The target was the L,D-transpeptidase catalytic domain protein from Leptospira.

Target sequence: MYKLDEFHSILVTKIAAGALGHRVKDKSWTIFGVRACSIQMKQGESLFIKTENTFNKYDDLLCILRGDEMKCFHGTVDPGRKYTDTPMNPNGCAHLLNGLHWFKKGPHKGFPAFNQAKPVNIWRDRNRNNENDDGFEEEGFFGIDIHYGSGNRNKIEGWSAGCINTLGDRNSSAWRDFRNTLYSCDQPDFDGLYPLIVTNFPEDAE

Starting minibinder sequence: MVEEKKRFEIYFPDGGIIPIRIVSFRNSKGEEKKFTLRFRISDEEIKKVKTVEEYRALLRRKIEEEVKRLN

Co-folded model of the target and the binder:
């Protein structure tokens, strides 16, 4: 587990350097999707803990960082049960690989959100076991968006392409703050784009 | 003067948030003081805050109260 300042430092330096080649910038937002991560309050402290990556739950953390600012949202970087069980693609639903992916402002079902700006790297779950064990990976545009989720933290809605969701519906304070915070910045360090770094829960805590 | 060193917000699954501010200031005796402002805002309360400016004013008031208490 990590305390607030420890987790922030890990994202700002180690994780960002690994994916971007530099630390988090002071003038532009960087988005982190941290698998199997949740936040607990214990004795007035915020603790970042590893969760079990439970299928079809909002058990991941979305963090956005700019300089000394950080906002954390519960969410998911994995597809929901509907499309894992009955995928639209015969090779299975898309799961983002760890690493760096690029997004831009754009609509989701007519509402402000974020769309792929560049090709992303995915794996597909051909045997429907929610594991990357089939060796099927590809790069491309798959309609993967960052958008609002549902209000039910234990049930991800069925989105076809492994979209990234914050917990909370379109009108939730969490989604609106996530969207408005990012939309209000012109992203000068990234040519107007939003980097998303997908990573597992950091295991090398000291 | 009062300096906000870090600004964090944490959103919880029930829709509430915890703003966290790490603040330093110099008191009336010239001593440097540091504190962490941390408090829970329920989903019901945050829905009543209509603008970013109202939110910032709420936090500023909380910071000023703590600065006065620790002066």
């Amino acid at each position: 587990m990590y305390k607030l300042d420890e987790f922030h430092s890990i994202l700002v330096t180690k994780i960002a350097a690994g994916a971007l080649g530099h630390r988090v910038k002071d003038k532009s937002w960087t988005i982190f999707g941290v698998r199997a991560c949740s936040i607990q309050m214990k004795q007035g402290e915020s603790l970042f803990i590893k969760t079990e990556n439970t299928f079809n739950k909002y058990d991941d953390l979305l963090c956005i960082l700019r300089g000394d600012e950080m906002k954390c949202f519960h969410g998911t970087v994995d597809p929901g049960r509907k499309y894992t069980d009955t995928p639209m693609n015969p090779n299975g639903c898309a799961h983002l690989l760890n690493g760096l992916h690029w997004f831009k402002k754009g609509p989701h079902k007519g509402f402000p959100a974020f769309n792929q700006a560049k090709p992303v790297n995915i794996w597909r779950d051909r045997n429907r076991n929610n594991e990357n064990d089939d060796g099927f990976e590809e790069e491309g545009f798959f309609g993967i968006d960052i958008h609002y989720g549902s209000g039910n933290r234990n049930k991800i809605e069925g989105w076809s392409a492994g979209c990234i969701n914050t917990l909370g519906d379109r009108n939730s304070s969490a989604w609106r703050d996530f969207r408005n915070t990012l939309y209000s910045c012109d992203q000068p360090d990234f040519d107007g784009l939003y980097p998303l770094i997908v990573t597992n829960f950091p295991e090398d805590a000291e | 003067m009062v300096e906000e060193k870090k600004r964090f917000e944490i959103y919880f699954p029930d829709g509430g948030i915890i703003p966290i501010r790490i603040v330093s200031f110099r008191n009336s005796k010239g001593e440097e003081k540091k504190f962490t402002l941390r408090f829970r805002i329920s989903d019901e309360e945050i829905k009543k805050v209509k603008t970013v400016e109202e939110y910032r004013a709420l936090l500023r008031r909380k910071i000023e109260e703590e600065v006065k208490r620790l002066n």

All structures and binding outcomes described here were computed, and none was measured.

## Round 1: Positions 8, 10 and 11

By the model's reckoning, the variant carrying p.Phe8Ile, p.Ile10Val and p.Tyr11Phe was a far weaker binder than the starting design, which remained the template (the best design so far). All three positions lay in the binder's first strand, which paired with the target's backbone. Ile8 kept contact with target Leu4 and Met70 but lost His8, while Val10 still touched target Ile39. Phe11 retained its backbone hydrogen bonds but, lacking a hydroxyl, lost the bond to target Asp177, along with packing against Ser173. These losses plausibly mattered, although no single mutation could be blamed.

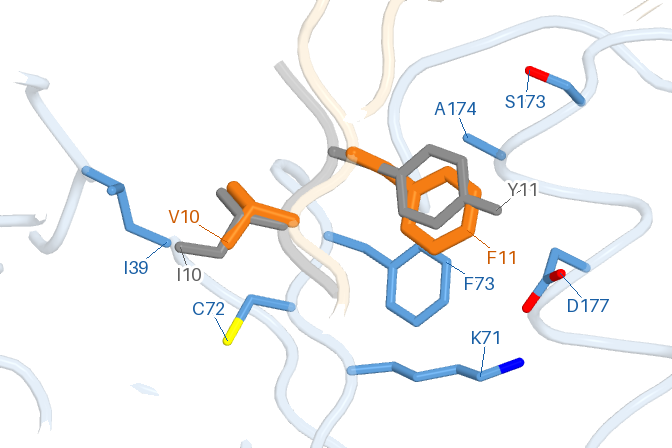
Close-up of p.Tyr11Phe and p.Ile10Val with target Ile39, Phe73, Ser173 and Asp177, showing old side chains in gray, new ones in orange and target residues in blue. Throughout, dashed lines are the polar contacts of just the one model drawn; a bond that most other predictions lack is treated as absent in the text.

## Round 2: Positions 8, 11 and 13

After p.Phe8Leu, p.Tyr11Arg and p.Pro13His, predicted binding was far worse than the template's. The variant could not be placed reliably on the target, so its contacts were unknown. In the template, Tyr11 lay against target Phe73 and Ala174, and the loop residue Pro13 against His74, Arg153 and Leu167. Replacing both rings may have removed shapes suited to these surfaces.

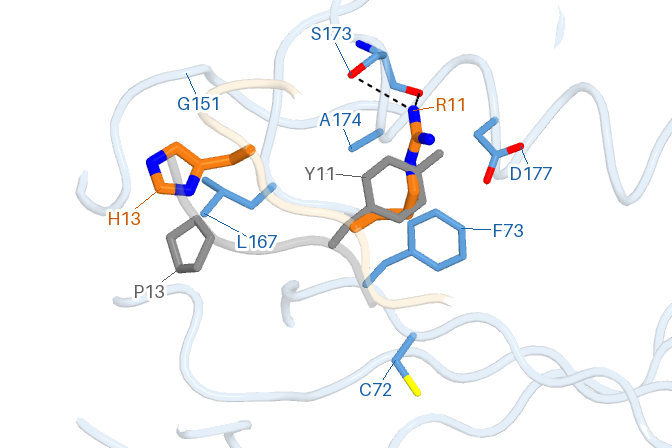
Close-up of p.Tyr11Arg and p.Pro13His with target Phe73, Leu167 and Asp177.

## Round 3: Positions 8, 15 and 44

With p.Phe8Pro, p.Gly15Asn and p.Glu44Pro, modelled binding got much worse, and the binder's placement was again uncertain. Neither Gly15, in the second strand, nor Glu44, in the first helix, had made steady target contact. Proline lacks an amide hydrogen and restricts the backbone, so it may have distorted the first strand or the helix.

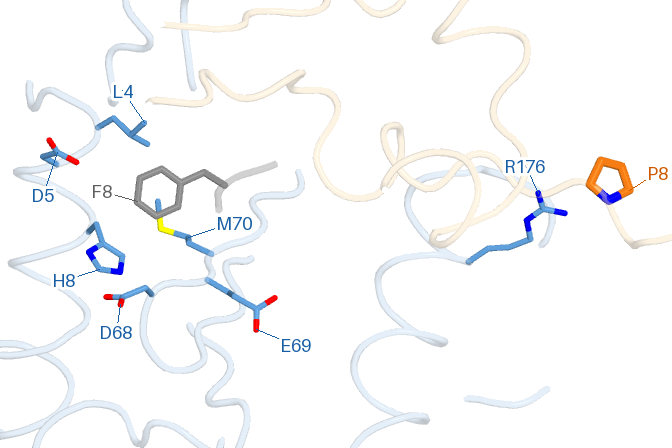
Close-up of p.Phe8Pro, with the variant laid onto the template's pose, beside target Leu4, His8 and Met70.

## Round 4: Position 10

Judged against the template, p.Ile10Ala greatly diminished predicted binding. Ile10 had rested against target Ile39, whereas the variant had no dependable binding position. Alanine's methyl group was probably too small to sustain this hydrophobic packing.

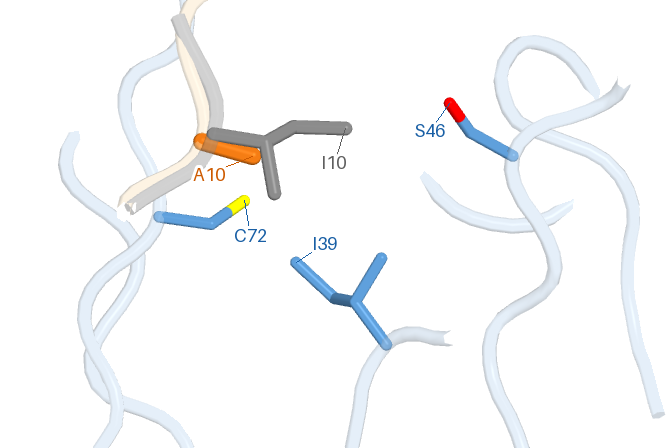
Close-up of p.Ile10Ala with target Ile39, Ser46 and Cys72.

## Round 5: Position 46

With p.Ile46Leu in place, the binder was predicted to outperform the template, and replaced it. Ile46, in the first helix, had only grazed target Ser173; Leu46 packed against it, and binder Lys6 gained contact with target Asp68. Leucine branches farther from the backbone, which may have suited both the helix and the approach to Ser173.

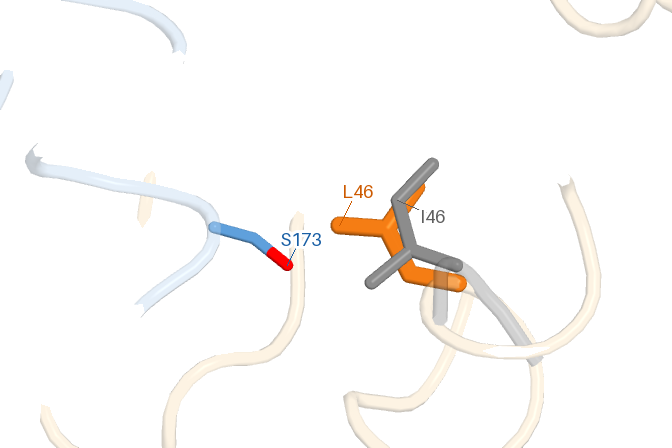
Close-up of p.Ile46Leu with target Ser173.

## Round 6: Positions 33 and 55

Under p.Lys33Val and p.Tyr55Asn, computed binding suffered badly. Neither position, in the third strand and second helix respectively, touched the target steadily before or after mutation. The contacts therefore offered no explanation.

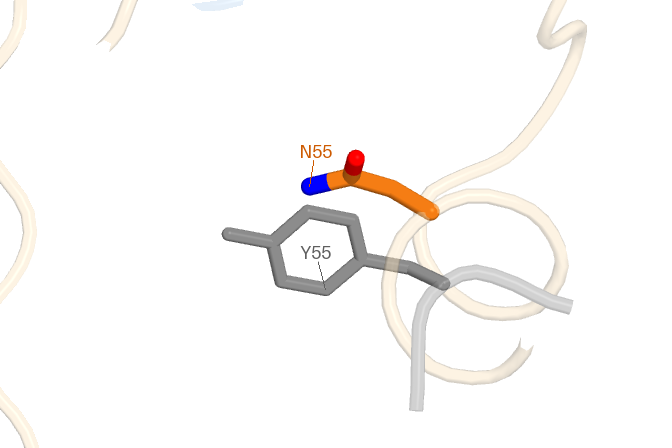
Close-up of p.Tyr55Asn, with no target residue near enough to be drawn.

## Round 7: Positions 18 and 55

The model rated the variant with p.Ile18Val and p.Tyr55Asn a far weaker binder than the template. In the second strand, Ile18 had packed against target Met41, which the shorter valine only brushed. Asn55 remained away from the target, but its presence in two successive large declines made it a suspect.

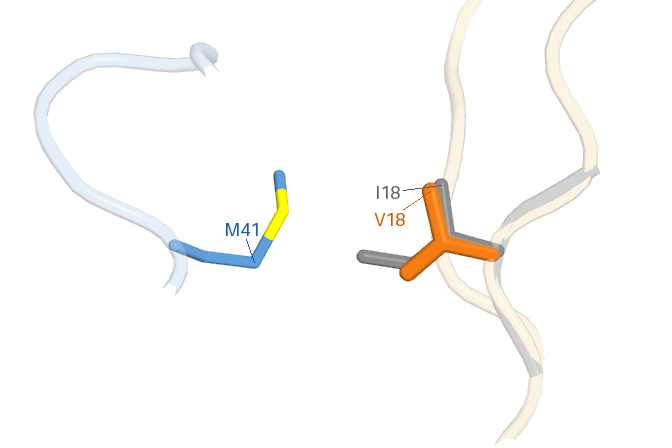
Close-up of p.Ile18Val with target Met41.

## Round 8: Positions 8 and 34

Predicted binding after p.Phe8Val and p.Lys34Thr was better than the template's, and both mutations were carried forward. Val8 held on to target Leu4 and Met70 while giving up His8, indicating that an aromatic ring was dispensable here. Position 34, in the third strand, had no steady target contact in either form. Binder Lys6 lost its contact with target Asp68, and binder Glu9 lost both a salt bridge to target Lys71 and an unfavorable proximity to Asp177. Valine and threonine both suit strands, which may have helped, but their contributions could not be separated.

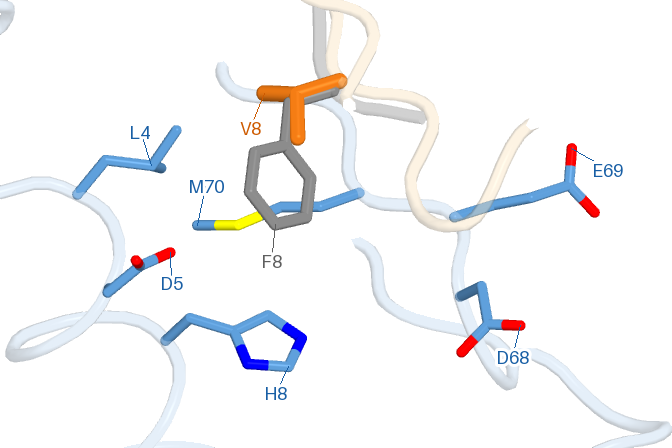
Close-up of p.Phe8Val with target Leu4, His8 and Met70.

## Round 9: Position 69

When p.Arg69Lys was introduced, modelled binding got worse. This mutation in the second helix preserved the positive charge, and neither side chain engaged the target steadily, leaving the decline unexplained.

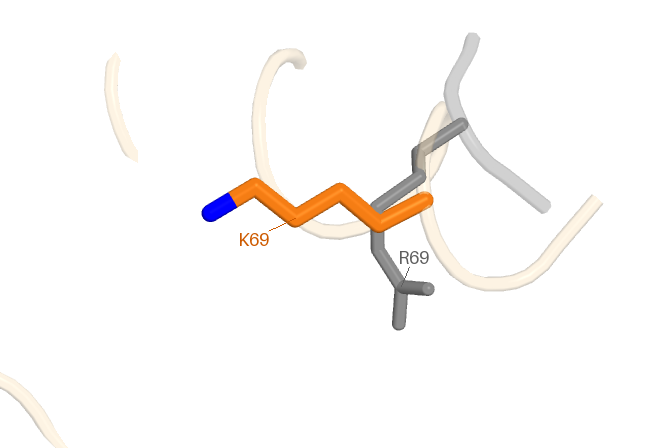
Close-up of p.Arg69Lys, with no target residue within drawing range.

## Round 10: Positions 9 and 18

Relative to the template, p.Glu9Asn with p.Ile18Val conferred diminished predicted binding. Asn9 preserved the backbone hydrogen bonds to target Met70 and Cys72 but lost glutamate's packing against Lys71. Val18 maintained contact with target Met41, and binder Ile10 gained one with Cys72. Removing a negative charge near Lys71 may have been costly, although this was not tested alone.

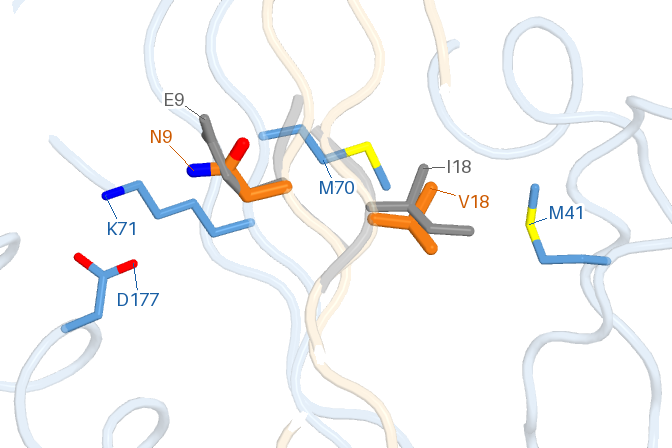
Close-up of p.Glu9Asn and p.Ile18Val with target Met41, Met70, Lys71 and Asp177.

## Round 11: Positions 10 and 46

Carrying p.Ile10Ala and p.Leu46Phe, the binder was predicted to underperform the template by a wide margin. Ala10 still touched target Ile39, and Phe46 still met Ser173. Binder Glu9 lost its packing against target Lys71, while binder Arg38 gained contact with Met41. Given round 4, the alanine could have accounted for the decline, so the effect of phenylalanine remained unresolved.

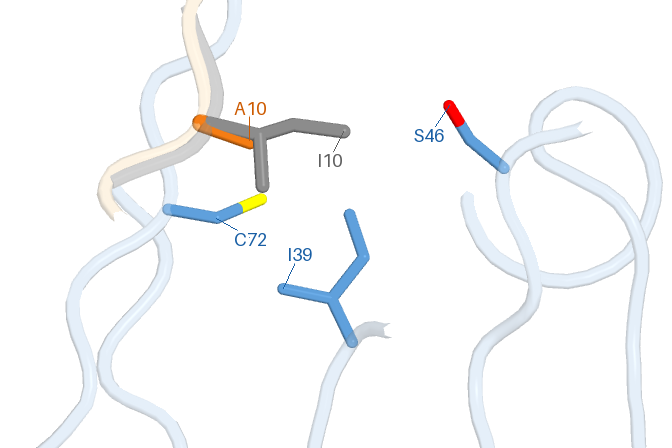
Close-up of p.Ile10Ala alongside target Ile39, Ser46 and Cys72.

## Round 12: Position 55

With p.Tyr55Asn alone, computed binding suffered severely. Position 55 again made no steady target contact. Elsewhere, binder Glu9 regained its salt bridge to target Lys71 and its proximity to Asp177, and Ile10 touched Cys72, none of which clearly explained the loss. The large aromatic side chain may have supported the binder's own fold. This mutation could also have accounted for the declines in rounds 6 and 7.

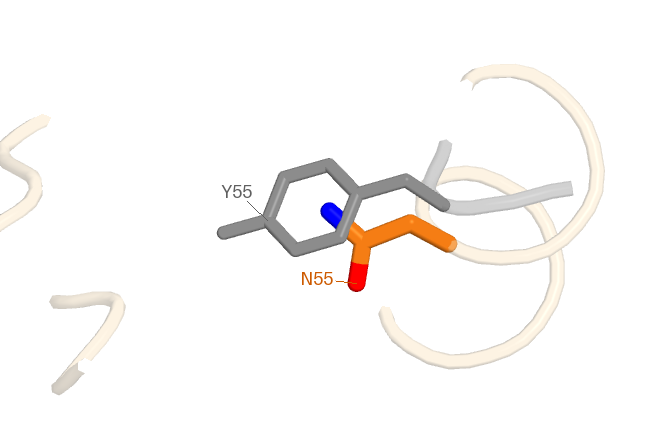
Close-up of p.Tyr55Asn, without any target residue close enough to appear.

## Round 13: Position 6

By the model's estimate, the p.Lys6Glu variant was a far weaker binder than the template. Lys6, in the first strand, had lightly touched target Asp5, His8 and Asp68. Glutamate placed a negative charge beside Asp5, and binder Leu46 lost contact with target Ser173. Repulsion from this acidic patch was the likely cause.

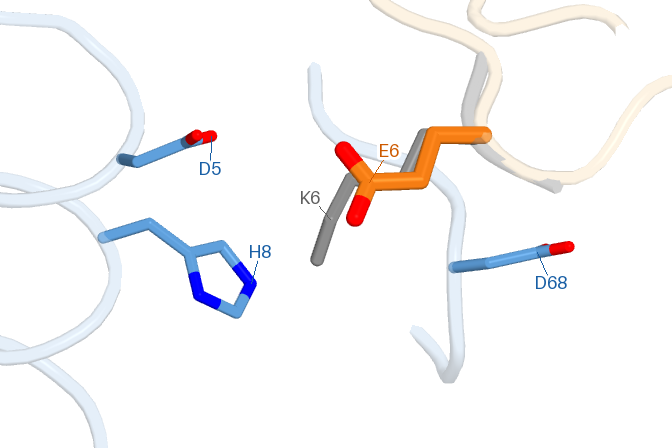
Close-up of p.Lys6Glu with target Asp5, His8 and Asp68.

## Round 14: Positions 10 and 15

Expected binding after p.Ile10Val and p.Gly15Ser was far worse than the template's. Val10 touched target Cys72 as well as Ile39, binder Arg38 gained contact with Met41, and Ser15, like glycine, made no steady target contact. These contacts did not explain the loss. Every variant that shortened Ile10 had fared poorly, suggesting that its bulk mattered, although losing glycine's backbone freedom may also have contributed.

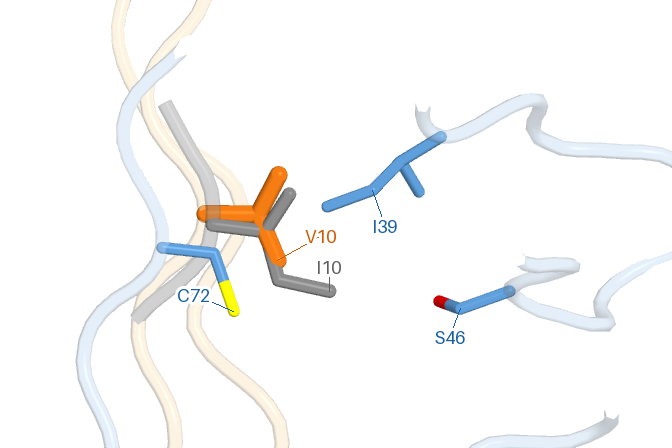
Close-up of p.Ile10Val with target Ile39, Ser46 and Cys72.

## Round 15: Positions 9, 12 and 18

With p.Glu9Asp, p.Phe12Leu and p.Ile18Val, modelled binding got better, and all three were retained. Asp9 kept the backbone bonds to target Met70 and Cys72, but lost packing against Lys71 and lay near the like-charged Asp177. Leu12 gave up target Ile39 while staying against Met41, as did Val18, and binder Ile10 gained contact with Cys72. Smaller hydrophobic side chains may have fitted better around Met41. Since Val18 had also appeared in two weaker variants, and none of these mutations was tested alone, the gain could be assigned only to the combination.

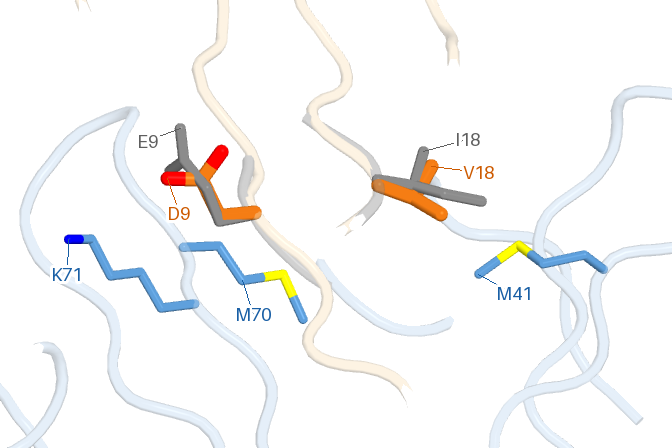
Close-up of p.Glu9Asp and p.Ile18Val with target Met41, Met70 and Lys71.

## The resulting design

The best design overall came from round 15 and carried p.Phe8Val, p.Glu9Asp, p.Phe12Leu, p.Ile18Val, p.Lys34Thr and p.Ile46Leu. It was predicted to bind far better than the starting design, with a confidently modelled interface.

Final sequence: MVEEKKRVDIYLPDGGIVPIRIVSFRNSKGEEKTFTLRFRISDEELKKVKTVEEYRALLRRKIEEEVKRLN

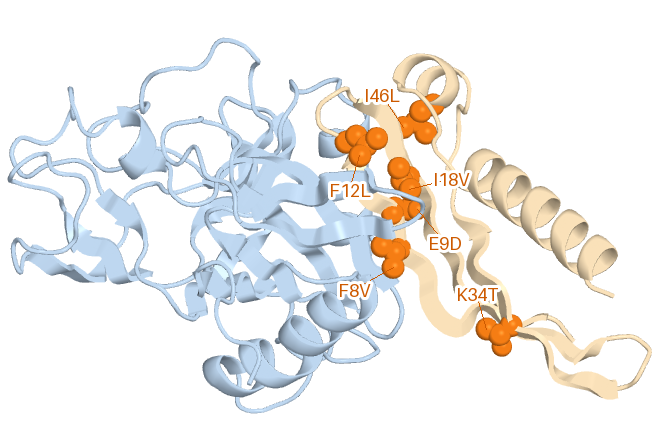
The whole final complex, with the target in pale blue, the binder in pale orange and side chains differing from the start as orange spheres.

The predictions favored a binder strand whose Arg7, Asp9 and Tyr11 formed backbone hydrogen bonds along target Asp68, Met70, Cys72 and His74. Positive side chains suited the acidic end of this site, where binder Lys6 and Arg7 formed salt bridges with target Asp5 and Glu69. The better designs kept an acidic residue at position 9, and a tyrosine at 11 to pack against target Phe73 and hydrogen-bond to Asp177.

Aliphatic side chains suited the hydrophobic surface: binder Val8 and Ile20 at target Leu4, Ile10 at Ile39, Met41 and Cys72, and Leu12 and Val18 at Met41. At the margins, binder Pro13 met target His74, Arg38 bonded to the backbone of Gly44, and Leu46 packed against Ser173.

The predictions disfavored a negative charge at binder position 6, shortening Ile10 and, less conclusively, introducing proline into the pairing strand. They also disfavored asparagine at 55 and lysine at 69, even though neither position steadily touched the target.